The target is a small phage protein. Its binding site combines a short strand and the turn preceding it with a neighbouring helix, where hydrophobic side chains lie among several positively charged ones.

Target sequence: MDNRIFFNPGDSIANINDYNEAVRKGQIFKKKKKEDELVIARGKGDEEYAIFYAKDALPSDHSSHPQGYEVTKRI

The starting design is an 89-residue helical minibinder: NNPEEPSPAERRLIARSRAKLIAAARAMKGLPYSRAKLLRIIDDMPYMDGDWIADRLKARANADPDFHRHVGGIIAQFERELREIKRRQ

Here is the predicted structure of the unmutated complex.
């Protein structure tokens, strides 16, 4: 059960209903910024896909996490 | 016609608003978490269009009352000016 990745929803770069649009927007942002890995993820029960910096992932131990996400793509 | 590219007027608005947000970040005394999140958005703004910037600022403000208190007026003014620019286009 430790394959969930936790993020604060307020850390999202974008929230987009359409998966292909989320991927495209993330890829454009990554090309311009270049430095940071991005993830496309969706929380359980959410309709929208969120874009996060991978480095904003919250630790899985000892901390309160606002939401677990399923990562669908890394960019 | 590229809806993802900001117009010159929108780019000027983004630049002016970024300066206001930098000043707001400097005024966030005792709020290192909120300031760090604002500084991240400021750093990313040159790579975003106006609607995206507004949505991201609002998402943070909704999650962080201290952030909202310090930048909510700037967000509202940014949204108002952005609507005016798009109405004239």
């Amino acid at each position: 059960m430790d394959n969930r990745i936790f993020f604060n929803p307020g850390d999202s770069i974008a929230n987009i209903n359409d998966y292909n649009e989320a991927v495209r927007k993330g890829q454009i942002f990554k090309k311009k910024k270049k430095e940071d890995e991005l993830v496309i993820a969706r929380g359980k029960g959410d309709e929208e896909y969120a874009i996060f910096y991978a480095k904003d992932a919250l630790p899985s131990d000892h901390s309160s996490h606002p939401q677990g996400y399923e990562v669908t793509k890394r960019i | 016609n590229n809806p993802e590219e900001p117009s010159p007027a929108e780019r000027r608005l983004i630049a002016r608003s970024r300066a206001k947000l930098i000043a707001a970040a400097r005024a966030m005394k005792g709020l290192p978490y909120s300031r760090a999140k604002l500084l991240r958005i400021i750093d990313d703004m040159p790579y975003m269009d106006g609607d995206w910037i507004a949505d991201r600022l609002k998402a943070r403000a909704n999650a962080d009352p201290d952030f909202h208190r310090h930048v909510g007026g700037i967000i509202a003014q940014f949204e108002r000016e952005l609507r005016e620019i798009k109405r004239r286009q």

All structures here are computed models of the complex, and all outcomes are predictions drawn from them, not measurements.

The first round brings Tyr33→His/Asp43→Glu/Trp52→Leu to the binder, and the modelled interaction gets stronger. On helix 3, Leu52 keeps the tryptophan's packing against target Ala14 and Lys25 but gives up Ile13 and Phe29, while binder Asp49 gains a salt bridge to Lys25. On helix 2, position 33 loses a glancing contact and position 43 its bridge to target Lys33. The smaller leucine may let the nearby loop settle, but no mutation can be credited alone. All three are carried forward.

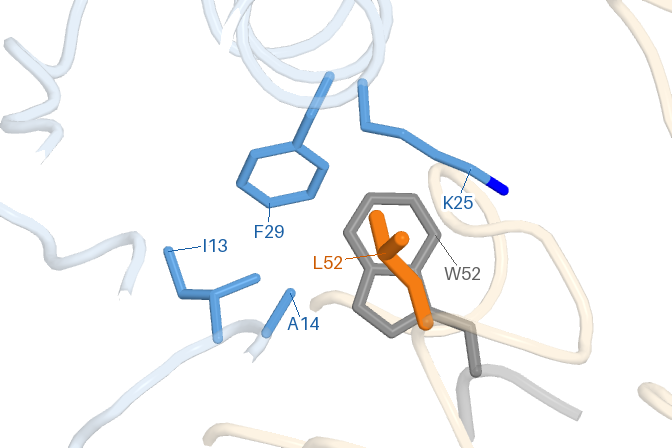
Trp52→Leu, with the old side chain gray, the new one orange, and target Ile13, Ala14, Lys25 and Phe29 blue. Dashes in these pictures mark polar contacts in a single prediction; the discussion ignores those that don't recur across predictions.

Next, Asn2→Asp/Asp44→Leu/Asp51→Glu gives a far poorer predicted binder, with no reliable placement on the target. Asn2 and Asp51 contribute little contact, whereas Asp44, on helix 2, lies against target Phe29, pairs with Lys33 and hydrogen-bonds to Tyr53. Leucine can make neither polar interaction, so it is the likeliest cause.

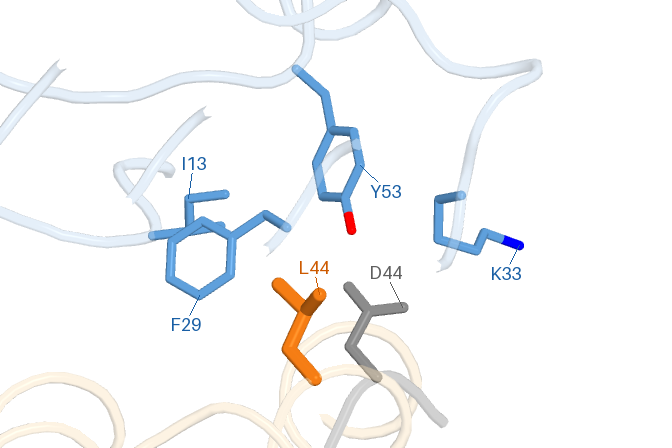
Asp44→Leu beside target Ile13, Phe29, Lys33 and Tyr53.

Arg56→Met, on helix 3, is computed to be strongly unfavorable. The arginine rests on target Ile13, and although methionine seems a reasonable partner for an isoleucine, the complex no longer models convincingly. That packing alone does not explain the loss.

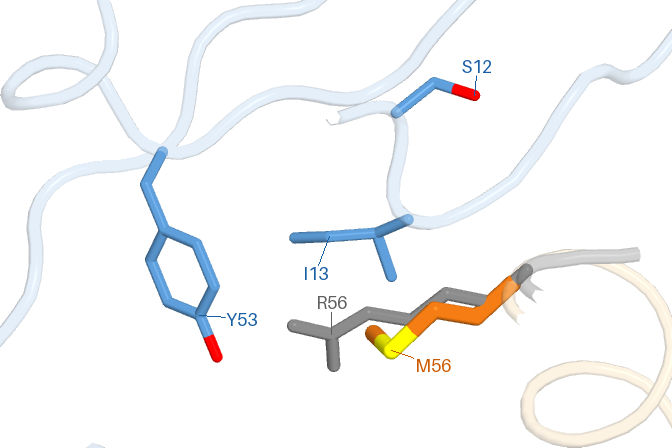
Arg56→Met near target Ser12, Ile13 and Tyr53.

With Arg56→Ser, predicted binding is about unchanged. Serine still touches target Ile13 and adds a hydrogen bond to its backbone. Binder Leu52 and Ala59 gain packing on target Ile13 and Gly10 respectively, while binder Glu4 loses its salt bridge to target Arg24. These changes may cancel, and Arg56 stays.

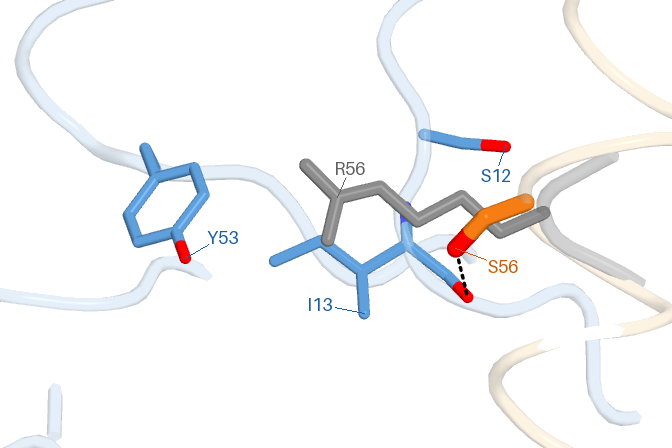
Arg56→Ser with target Ser12, Ile13 and Tyr53.

Tyr47→Glu/Ala54→Met/Arg60→Ile makes the modelled interaction much weaker and leaves the binder's position uncertain. Ala54 has no regular partner, but Tyr47 on helix 2 covers target Phe29, Lys32 and Lys33, and Arg60 on helix 3 holds the target's Gly10 backbone and Asp11 carboxylate. Losing the aromatic ring and the guanidinium together probably loosens both sides of the interface.

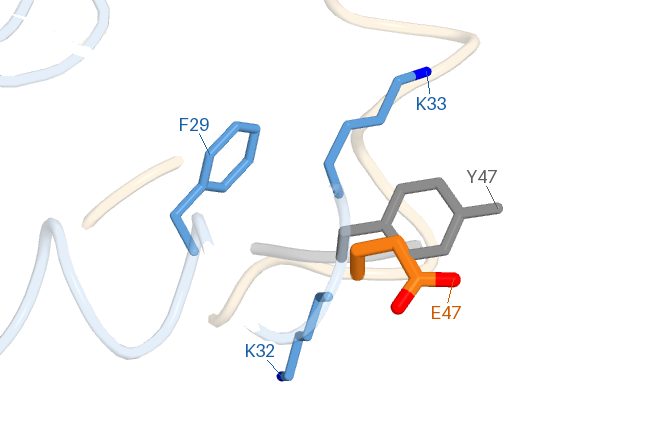
Tyr47→Glu facing target Phe29, Lys32 and Lys33.

Leu52→Ile yields a poorer predicted binder. Isoleucine keeps the contact with target Lys25 but loses Ala14, suggesting that a side chain branched close to the backbone spans this patch less well.

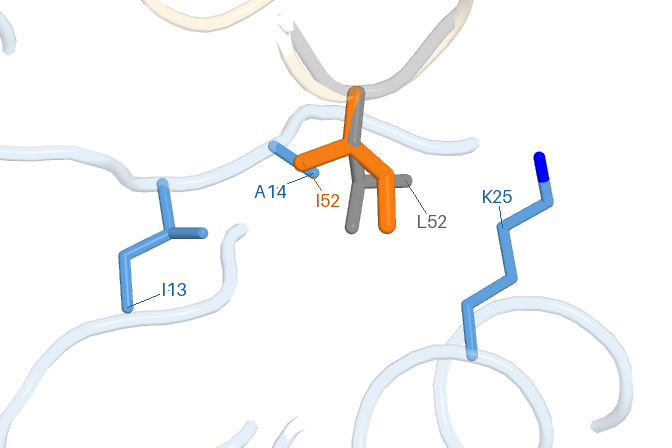
Leu52→Ile among target Ile13, Ala14 and Lys25.

After Asp55→Glu, on helix 3, the modelled interaction is far weaker. Aspartate only grazes target Ile13, Ala14 and Asn15, while glutamate packs against Ala14. It may press a charge too close to the strand, though the contacts offer no clear explanation.

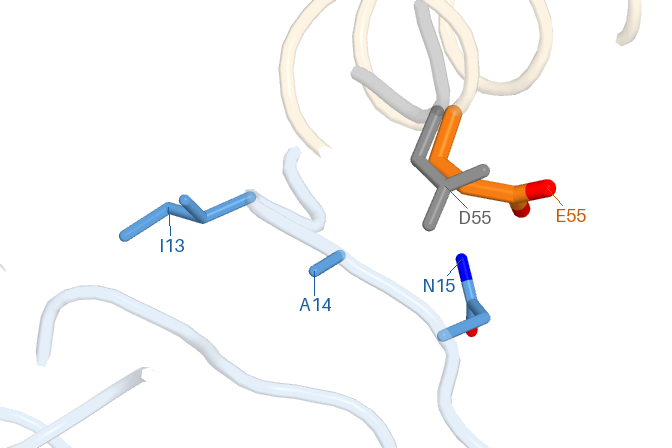
Asp55→Glu alongside target Ile13, Ala14 and Asn15.

The combination Asp44→Asn/Met48→Ser/Asp55→Arg is computed to be very unfavorable, and no dependable complex emerges. Asparagine removes the charge that pairs with target Lys33, serine removes the loop methionine's bulk from target Phe29, and arginine puts a large cation by the strand. Any of these could contribute.

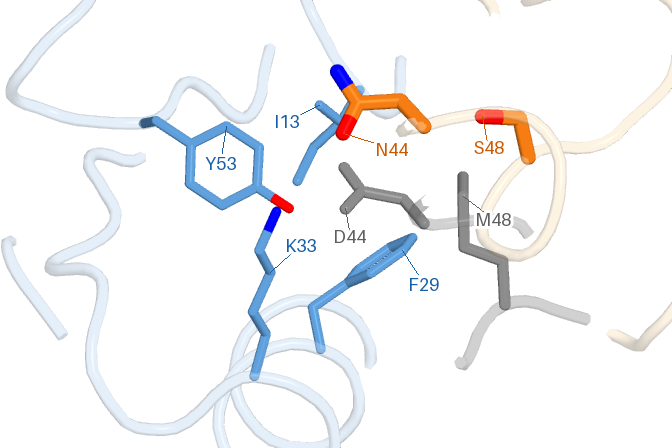
Asp44→Asn/Met48→Ser with target Ile13, Phe29, Lys33 and Tyr53.

Glu4→Leu/Asp55→Asn/Arg56→Tyr is a poorer predicted binder than the best design so far. Tyr56 lies against target Ser12 and Ile13, with a main-chain hydrogen bond to the latter, and Asn55 skims the strand as aspartate does. In the N-terminal loop, however, Leu4 abandons the salt bridge to target Arg24 and the packing on Ile28, and binder Glu43 ends up near the like-charged target Glu35. Those costs may outweigh the new contacts.

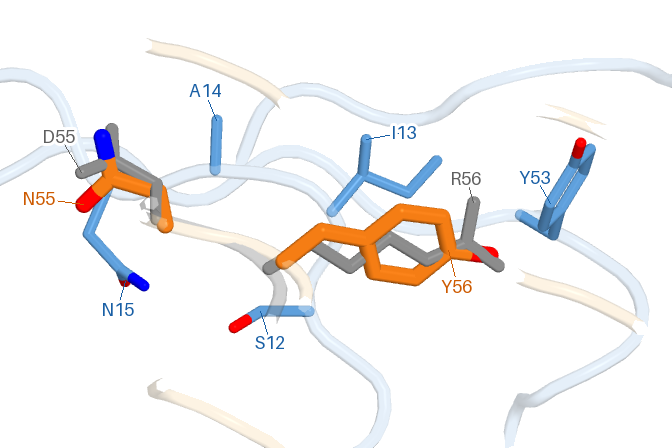
Asp55→Asn/Arg56→Tyr beside target Ser12, Ile13, Ala14 and Asn15.

With Asp55→Ser, the modelled interaction gets stronger. In place of the aspartate's marginal touch, serine packs against target Ala14 and hydrogen-bonds to the backbone of Asn15. A small, neutral hydroxyl can plausibly approach the strand without the cost of stripping water from a charge. Ser55 joins the best design so far.

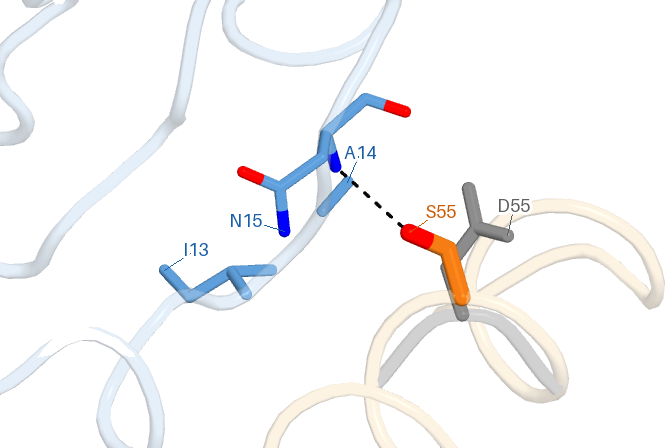
Asp55→Ser alongside target Ile13, Ala14 and Asn15.

Glu5→Asp/Asp44→Glu/Ala63→Leu produces a much poorer predicted binder. Asp5 preserves the bridge to target Lys32, Leu63 reaches target Pro9, and binder Arg40 gains packing on target Tyr53. Glu44 retains contact with target Phe29 and the hydrogen bond to Tyr53, but now lies against Lys33 without a salt bridge. Its extra methylene may misplace the carboxylate, although this round does not isolate it.

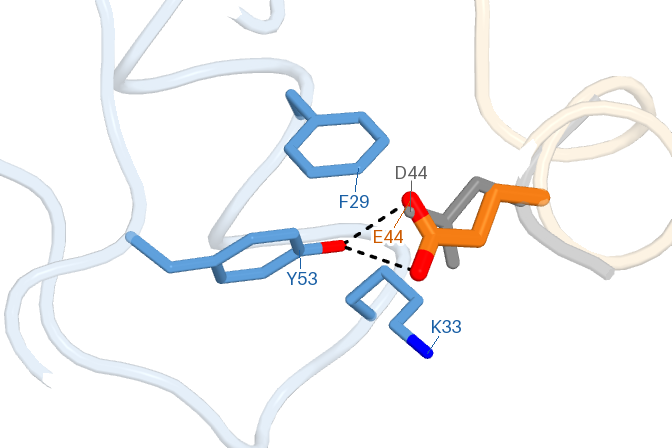
Asp44→Glu among target Phe29, Lys33 and Tyr53.

Ser55→Arg weakens the modelled interaction greatly. Arginine keeps both the packing on target Ala14 and the hydrogen bond to the Asn15 backbone, so the contacts do not account for the drop. Taken with the glutamate result, it suggests that long, charged side chains fit badly here.

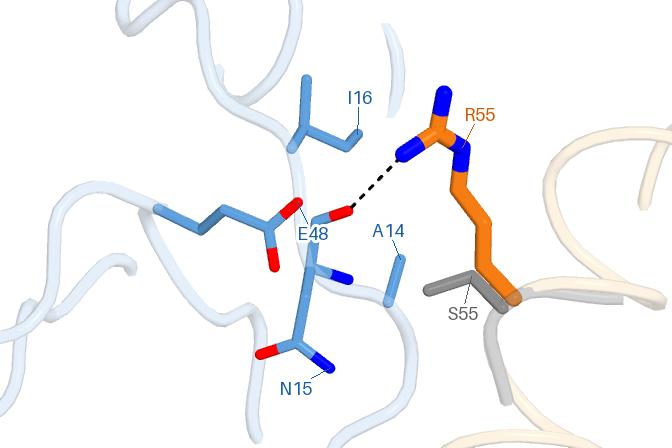
Ser55→Arg near target Ala14, Asn15, Ile16 and Glu48.

The next round, Glu5→Arg/Asp51→Gly/Leu52→Lys, is computed to be highly unfavorable, and the binder shifts on the target. Arg5 loses the bridge to target Lys32, and Gly51 its light touch on Lys25. Lys52 also leaves Lys25, perhaps repelled, and hydrogen-bonds to target Ser12 and Asn15. New salt bridges form elsewhere, but those from binder Lys37 to target Asp11 and from binder Asp49 to Lys25 disappear.

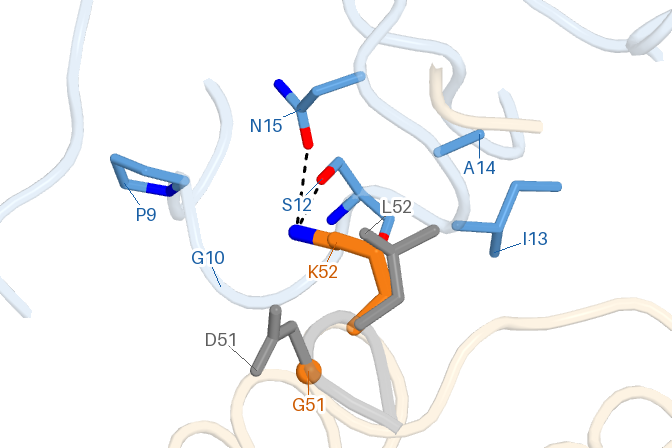
Asp51→Gly/Leu52→Lys near target Ser12, Ile13, Ala14 and Asn15, with the old binder laid onto the new pose.

Asp44→Tyr makes a far poorer predicted binder, without a well-defined binding mode. A ring might seem suited to target Phe29 and Tyr53, but it cannot replace the salt bridge to Lys33 and may crowd the site.

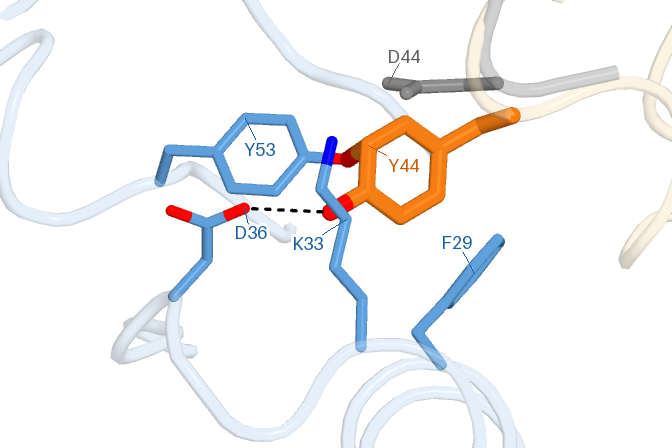
Asp44→Tyr with target Phe29, Lys33, Asp36 and Tyr53.

Under Asp44→Val/Leu52→Phe/Arg60→Lys, the modelled interaction becomes much weaker and the docking unreliable. Valine drops the carboxylate, phenylalanine adds bulk by target Ala14 and Lys25, and lysine keeps its charge but may not hold target Gly10 and Asp11 together as arginine does. Their effects cannot be separated here.

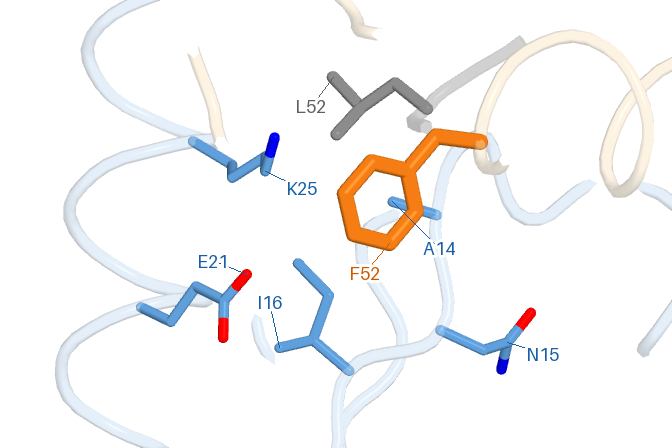
Leu52→Phe near target Ala14, Asn15, Ile16, Glu21 and Lys25.

Lys37→Arg/Arg60→Gly/Ala63→Ile is computed to be strongly unfavorable. From helix 2, Arg37 keeps the bridge to target Asp11 and takes up a hydrogen bond to the Gly10 backbone, while Ile63 packs against Gly10. This apparently does not replace Arg60, and glycine may also destabilize helix 3. Further off, binder Glu5 parts from target Lys32, and binder Leu52 from target Ala14.

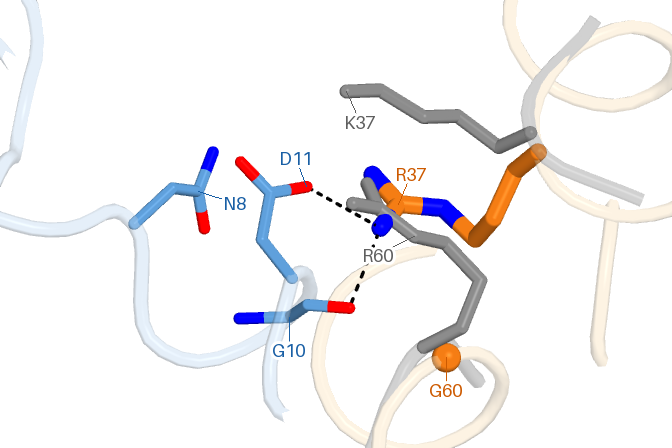
Lys37→Arg/Arg60→Gly around target Asn8, Gly10 and Asp11.

Asp44→Val alone gives a much poorer predicted binder that cannot be placed with confidence. Valine offers neither a charge for target Lys33 nor a hydrogen-bond acceptor for Tyr53, and it sits poorly in helices. This mutation could therefore suffice to explain the earlier round that includes it.

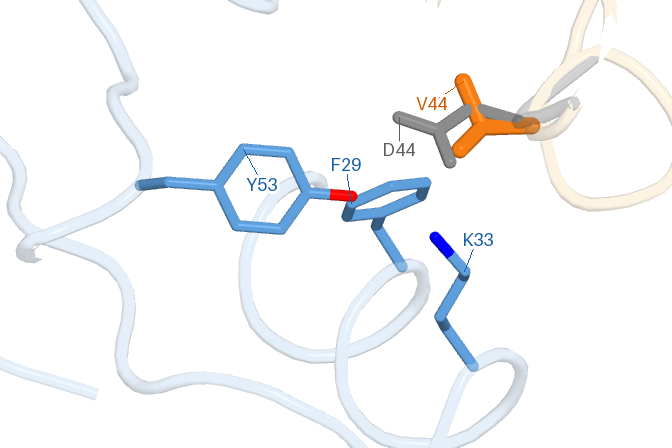
Asp44→Val by target Phe29, Lys33 and Tyr53, with the variant laid onto the earlier design's pose.

The best design overall carries Tyr33→His/Asp43→Glu/Trp52→Leu/Asp55→Ser and is a far better predicted binder than the start, with a confidently modelled interface.

Final sequence: NNPEEPSPAERRLIARSRAKLIAAARAMKGLPHSRAKLLRIIEDMPYMDGDLIASRLKARANADPDFHRHVGGIIAQFERELREIKRRQ

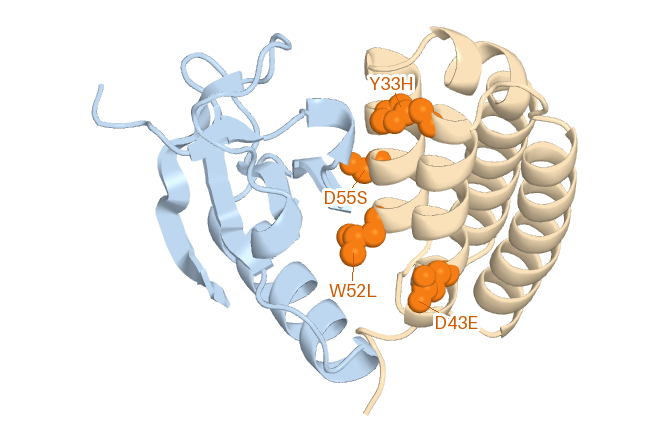
The whole final complex, with the target pale blue, the binder pale orange and side chains that differ from the start as orange spheres.

On helix 2, the predictions favor a short acid at binder position 44, where aspartate meets target Phe29, Lys33 and Tyr53. Every variant that replaces it fares far worse, though only valine and tyrosine are tested alone. Binder Tyr47 and Met48 complete the hydrophobic cover over Phe29, and the combinations that make either small or charged do badly.

Along the target strand, the models prefer leucine to isoleucine at binder position 52, and a small, neutral hydrogen bonder, serine, at 55, where glutamate and arginine are best avoided. Position 56 accepts arginine or serine against target Ile13, but not methionine. Arginine appears preferred at 60, holding target Gly10 and Asp11, although that evidence comes only from combined mutations.

Around this core, the favored design matches charges: binder Glu4, Glu5 and Asp49 meet target Arg24, Lys32 and Lys25, while binder Lys37 and Arg40 meet target Asp11 and Asp56. The predictions favor keeping those pairs and adding small, close-fitting contacts over trading polar interactions for hydrophobic bulk.